# Designing a minibinder against Arp2/3 complex subunit 5

A tyrosine, set among leucines and flanked by charged side chains, marks a largely helical site on actin-related protein 2/3 complex subunit 5 from Basidiomycota. The starting design is a 66-residue minibinder that lays two helices across this surface. All structures and binding effects described here come from computation, not experiment.

Target sequence: MDNFRKIDIDQYDEDAITNEELVEPYPKSAEDALVEAKAKSTEVRTLIGRGDTAGALSLVLSDYPYGPEVEDAKHVTLQSLLEIVNSTKSSDISNAVKSISIDQRDALMKYLYKGLELGGEREGINCAVLLGWHERLTEVAGTGCIVRVLSDRRRV

Starting design: SGGLSEEDEEERREFEEKMRRLIKLLEELLPETERFIEENNSTDEKYERLVRDLKDYIRIFKKMLN

The predicted pose of the binder on its target:
């Protein structure tokens, strides 16, 4: 009774249920998500002032808001992310990326694609800076990061 | 044409060079992704979305060069 029958049954059921079309909503209310995003925005500015890029990234990229129910929190979080990337010297980008987790690298890549997409539509987004970050992140994380990000339905 | 400062022209060239490198990266990644899907005989919807999104980003980014 060890392994094969049990595995087959669980995989069958889980594959049918766990497809990406079953994306759970963000687990906080719009109000709570916004309060958290604003608190992080304030702390991000403090961390930027100290030159702590990795700390600022880790904070913003942890439990980031996603999905259509939390748009205000998503906007605040994106602005915080843009403040970090715009304030970081090009020579510091690689070390900052190496200092965050693999999950946080994937989250960062997701924001880079969001910013590049918006940069074609609105002013105030410096796409050259975003492209520099994309190159440094890809060198560290590999193209598998891009694949995971584009496959992820949690939209920022 | 013309009318942009020398600094603006340099910034535009740097942007275009980086964007062309990103487009080239995605154009190389696309056939690798398609080959992976074919070799694994995958019908998972997430891979169809991945291929579509790669193509869409390549198109969007090429438009930004124009």

In the starting model, F15, K18, M19 and L22 of binder helix 1 gather around the target's L131. On helix 2, binder L50, L54 and Y57 cover target L150, while Y57 and F61 meet the tyrosine, Y113. Each round makes substitutions in the binder and compares the result with the reference, the best design so far.

## The charged rim

In round 1, the predicted outcome for K18R with V51A, taking the starting design as the point of comparison, is a loss. On helix 1, R18 keeps the lysine's contact with target L131 and adds a salt bridge to E135, but approaches the like-charged R136. Position 51 on helix 2 has no steady target contact as either residue, so the contacts leave the loss unexplained.

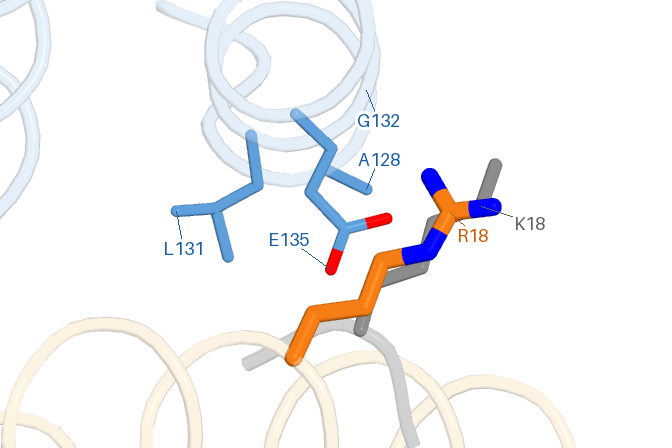
K18R beside target L131 and E135, with the old side chain in gray, the new one in orange and target residues in blue. Dashes in these pictures mark polar contacts in a single prediction; only those that persist from model to model count as bonds in the text.

In round 2, K18R, D56K and M64L together improve predicted binding. R18 behaves as before. On helix 2, K56 forms a salt bridge with target E117, where aspartate made no steady contact and would have been the wrong charge. L64 trades methionine's packing against target G120 for light contact around L116 and C127. Since K18R also appears in the preceding loss, the helix 2 changes are plausible contributors, though neither is isolated. All three substitutions enter the reference.

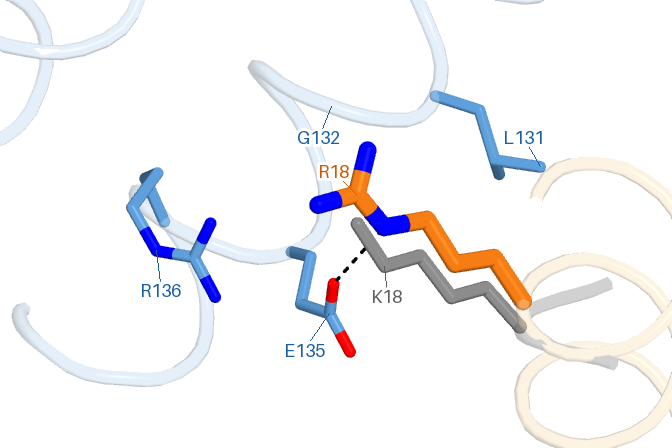
K18R near target L131, E135 and R136, with the old binder superimposed on the new pose.

In round 3, R13E with D53T is likely a wash. Position 13 stays clear of the target. On helix 2, T53 gives up aspartate's salt bridge to target R155, but keeps the contact with L150 and hydrogen-bonds to its backbone. The bridge appears replaceable, and the reference stands.

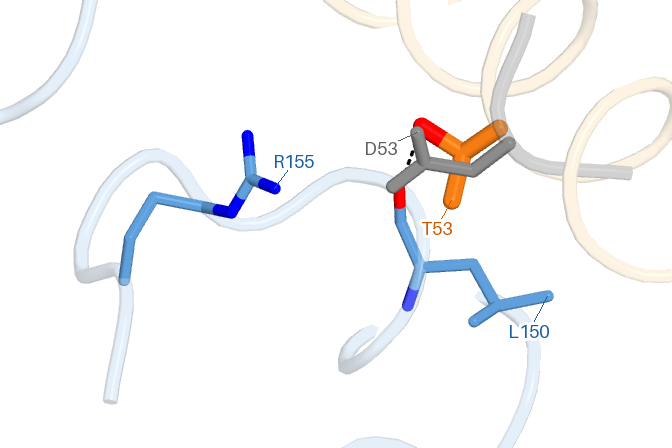
D53T beside target L150 and R155.

## The surface around target L131, Y113 and L150

Versus the reference, the round 4 combination of F15T, L50S and I60A is predicted to bind far worse. Binder F15 spans target C127, A128 and L131, whereas threonine reaches only A128. S50 merely grazes V147 and S151, where leucine nestles against V147 and L150, and A60 loses isoleucine's contact with E117. Each side chain shrinks, so lost nonpolar burial is the probable cause, though the blame cannot be divided.

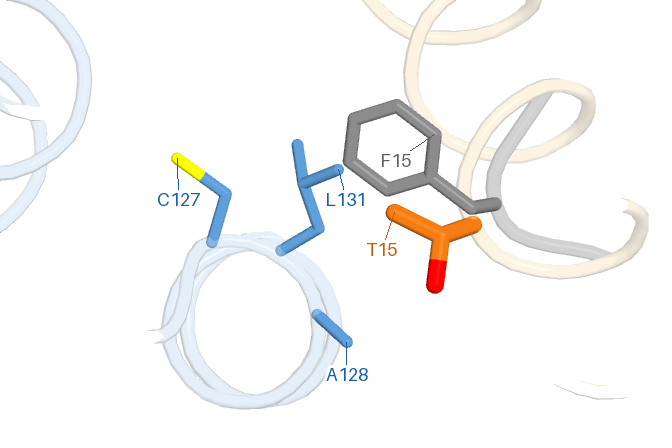
F15T beside target C127, A128 and L131.

In round 5, the computed outcome for E16N with L26H is a gain over the reference. Position 16 makes no steady contact before or after. Further along helix 1, L26 only brushes target Y113 and I146, whereas H26 rests against Y113 and hydrogen-bonds to it. A polar ring can engage both the tyrosine's ring and its hydroxyl, making L26H the likelier source of the gain, which comes despite loss of the salt bridge from binder R21 to target E135. Both substitutions join the reference.

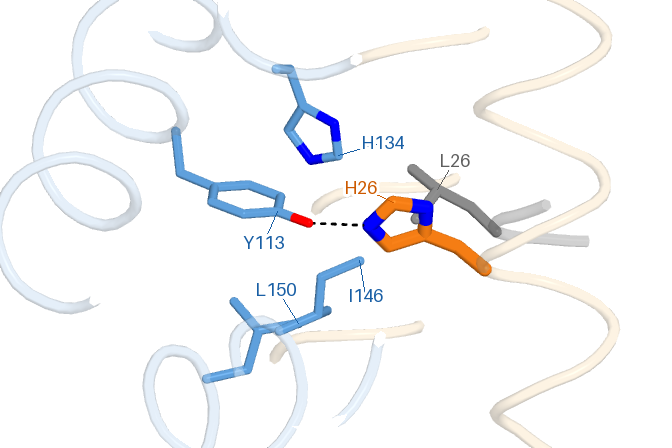
L26H among target Y113, H134, I146 and L150.

In round 6, G3N, S5T and D53N have essentially no effect on predicted binding. Positions 3 and 5 lie in the binder's opening loop, away from the target. N53, like threonine earlier, exchanges the bridge to target R155 for a hydrogen bond to the L150 backbone, again suggesting that the charge is optional.

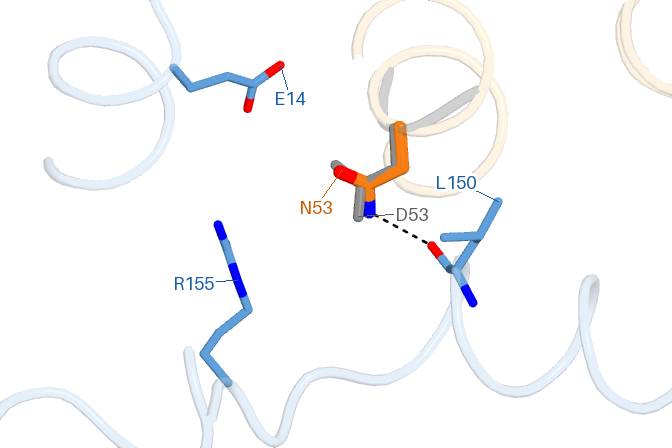
D53N near target E14, L150 and R155.

## The length of helix 2

In round 7, the combination of L54Q, R59M and L64S is likely a setback. Polar Q54 barely maintains leucine's contact with target L150, and S64 no longer reaches L116 or C127. M59 loses only a marginal contact with target Y12. The two leucines, each lifted off a nonpolar surface, are the more probable explanation.

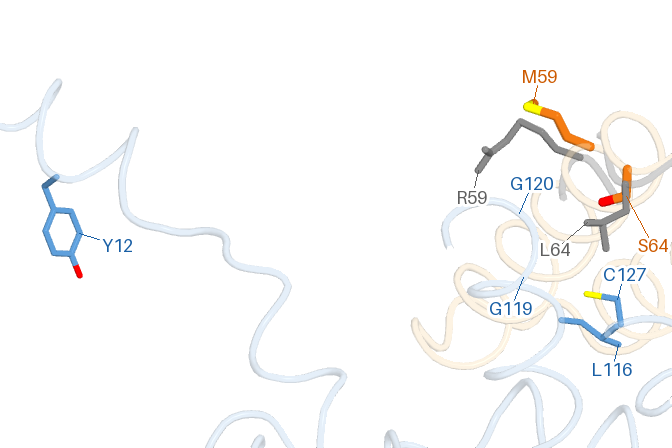
L64S and R59M, with target Y12, L116, G120 and C127.

Against the reference, E45A, R59W and F61H in round 8 yield much weaker modelled binding. A45 loses glutamate's salt bridge to target R153 and its contact with target L22, while W59 finds no steady partner. H61 only skims Y113 and L116, against which phenylalanine sits firmly. A smaller, more polar ring may suit that patch poorly, but this round cannot separate the effects.

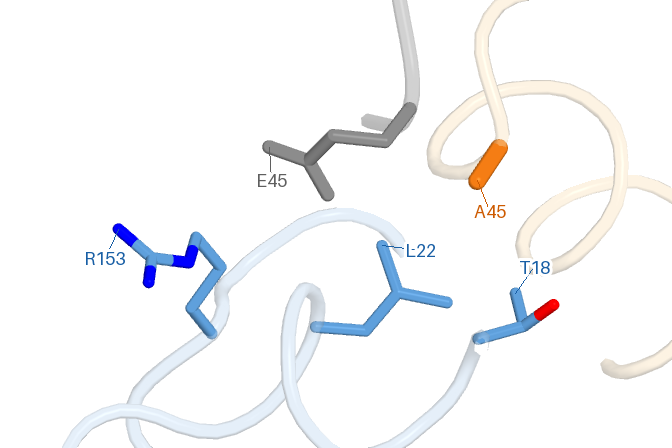
E45A near target T18, L22 and R153.

## The groove by target H134 and the patch by C127

In round 9, the predicted result of L22F, R52Q and D53H is a loss relative to the reference. Binder F22 keeps leucine's contacts with target L131 and H134 and extends to Y113 and L116. Q52 drops faint contacts with target E14 and I17, and H53 swaps the R155 bridge for a hydrogen bond to the L150 backbone. The pose shifts, and binder I60 leaves target E117. The larger ring may displace the binder despite touching more of the target.

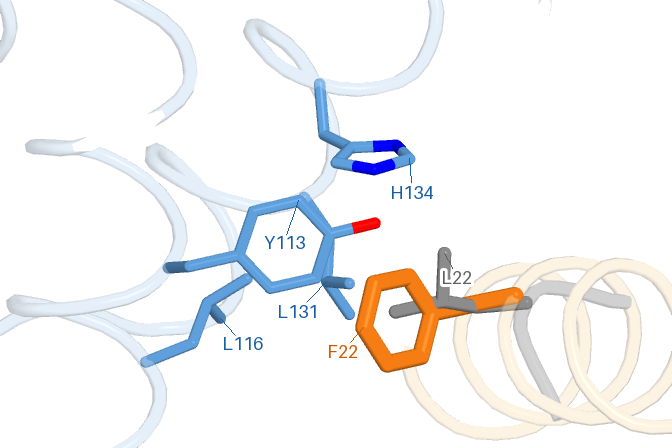
L22F among target Y113, L116, L131 and H134, with the old binder superimposed on the new pose.

In round 10, R52I, K55M and L64Y weaken computed binding. Neither I52 nor M55 engages the target steadily, and the residues they replace did little there. Y64 keeps the contact with target C127 and hydrogen-bonds to the backbone of L116 and G120, but loses leucine's packing against L116. Binder R18 and L22 also slip off target L131, so the new polar bonds may not repay the lost packing.

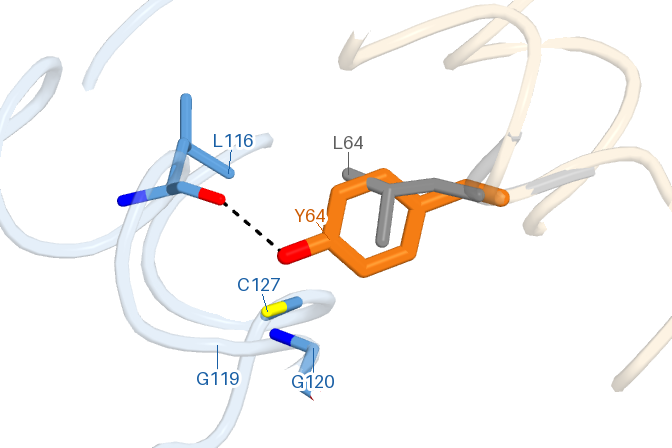
L64Y near target L116, G120 and C127, with the old binder superimposed on the new pose.

## The edge near target S151 and R153

In round 11, E14H with K46R is expected to be a wash. Binder position 14 remains off the interface, and R46, early in helix 2, brushes target S151 just as lysine does, with the same charge.

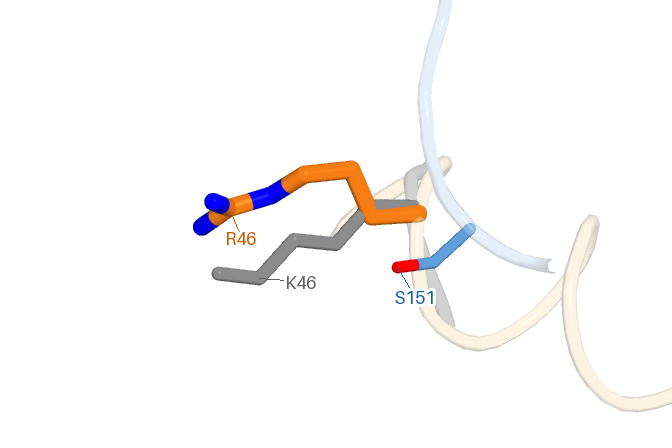
K46R beside target S151.

Versus the reference, E45P with E48L in round 12 is predicted to bind about equally well. P45 gives up the bridge to target R153 and the contact with target L22, settling against E21 instead. L48 reaches target Y12 and I17, which glutamate did not. Either these changes offset each other or this edge contributes little.

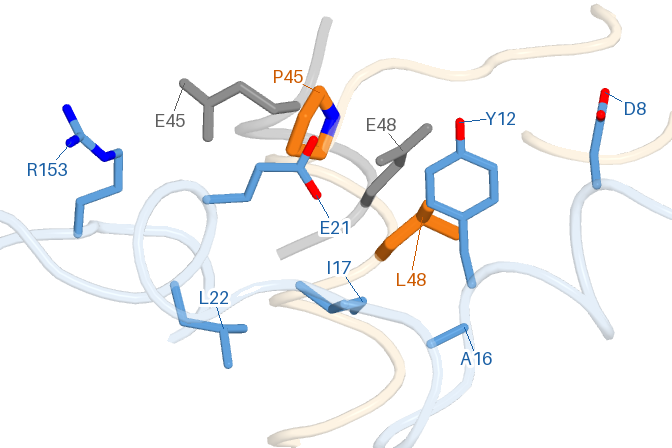
E45P and E48L near target Y12, I17, E21, L22 and R153.

In round 13, the modelled outcome for L29I, E45R and D53W is level with the reference. I29 on helix 1 touches the surface around target I146 as lightly as leucine does. R45 reverses the charge and pairs with target E21 in place of R153, while W53 lies against L150 and R155 without a salt bridge. Positions 45 and 53 therefore appear tolerant, which shifts suspicion for round 8 toward its other substitutions.

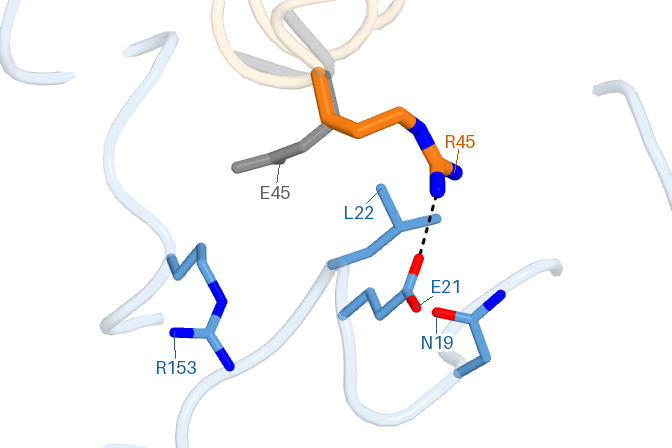
E45R near target E21, L22 and R153.

## The helix faces from target L116 to V147

In round 14, L29V, L50I and L64K reduce predicted binding. V29 makes firmer contact with target T143 than leucine does. I50 keeps L150 but trades V147 for S151. K64 retains C127 and hydrogen-bonds to the backbone of target L116 and G119, at the expense of packing against L116. As with tyrosine, polar bonds here seem a poor substitute for leucine's fit, though position 50 may share the cost.

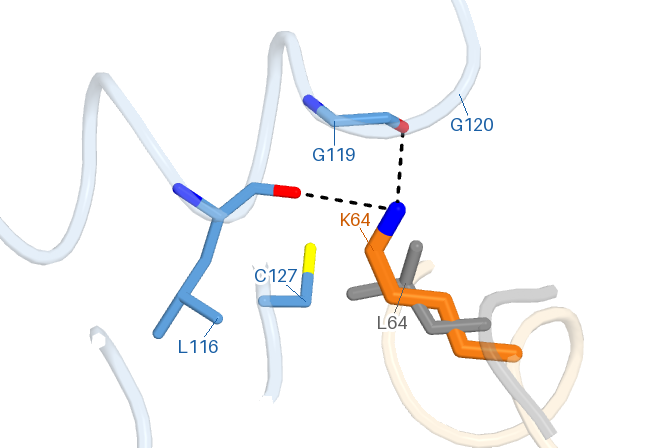
L64K beside target L116, G119 and C127.

In round 15, R18F, L25F and L64A are likely a major setback. F18 loses the salt bridge to target E135 and the contact with L131, lying instead against F4, H134, E135 and T138. F25 replaces leucine's light contacts with extensive ones, from target F4 and R5 to T143, I146 and V147. A64 leaves L116 and C127 and only grazes L131. The binder adopts a different pose, perhaps because helix 1 gains bulk while helix 2 loses an anchor.

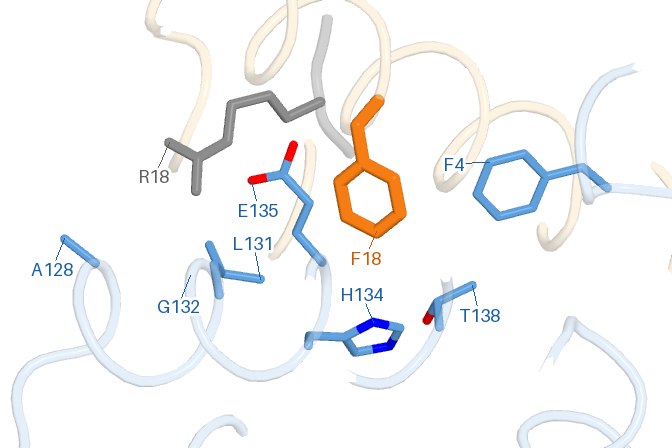
R18F near target F4, L131, H134, E135 and T138.

Compared with the reference, L50I with F61H in round 16 is predicted to bind worse. I50 again exchanges target V147 for S151, and H61 keeps Y113 but loses L116. Binder Y57 also loses its hydrogen bond to target E117. Both substitutions recur from earlier losses, which supports leucine and phenylalanine here without isolating either.

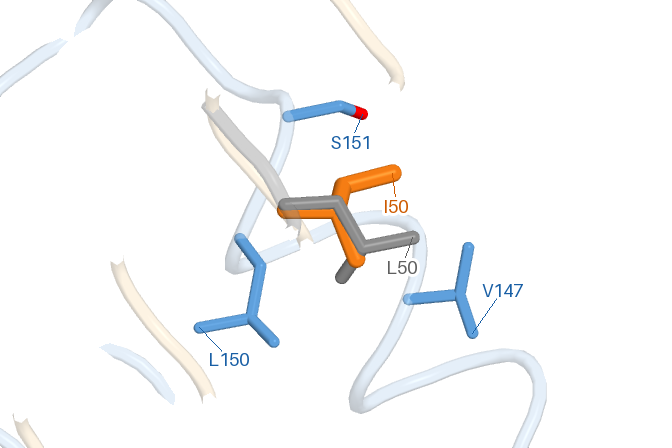
L50I beside target V147, L150 and S151, with the old binder superimposed on the new pose.

## The interface as a whole

The best design is the round 5 reference, carrying E16N, K18R, L26H, D56K and M64L. Its interface is modelled with confidence, and it is predicted to bind better than the starting design.

Final design: SGGLSEEDEEERREFNERMRRLIKLHEELLPETERFIEENNSTDEKYERLVRDLKKYIRIFKKLLN

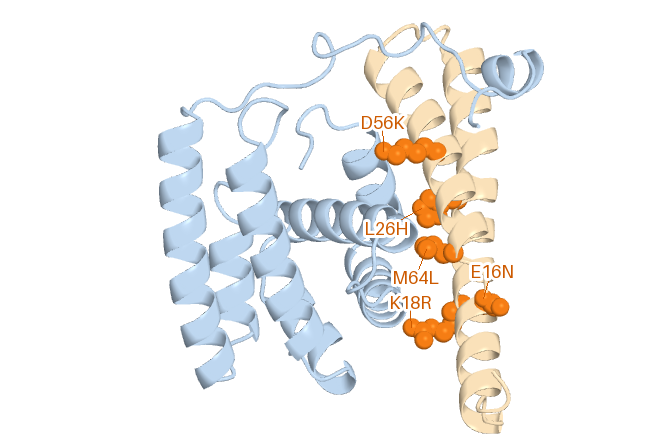
The whole final complex, with the target in pale blue, the binder in pale orange and side chains that differ from the start as orange spheres.

The predictions favor closely fitted nonpolar side chains at the center of the site, although every comparison involves several substitutions. On helix 1, binder F15 and L22 cover target L131. On helix 2, binder L50 and L54 cover target L150, Y57 and F61 meet Y113, and L64 fits against L116 and C127. The favored polar partners are binder H26 for target Y113, K56 for E117 and, less certainly, R18 for E135. Binder positions 45 and 53 accept varied chemistry, and their salt bridges appear dispensable.

The predictions disfavor smaller or more polar residues at binder positions 15, 50, 54, 61 and 64, and even isoleucine at 50. Added aromatic bulk at 18, 22, 25 or 64 also accompanies weaker computed binding, so extra contacts are best avoided when they disturb the pose or the existing nonpolar fit.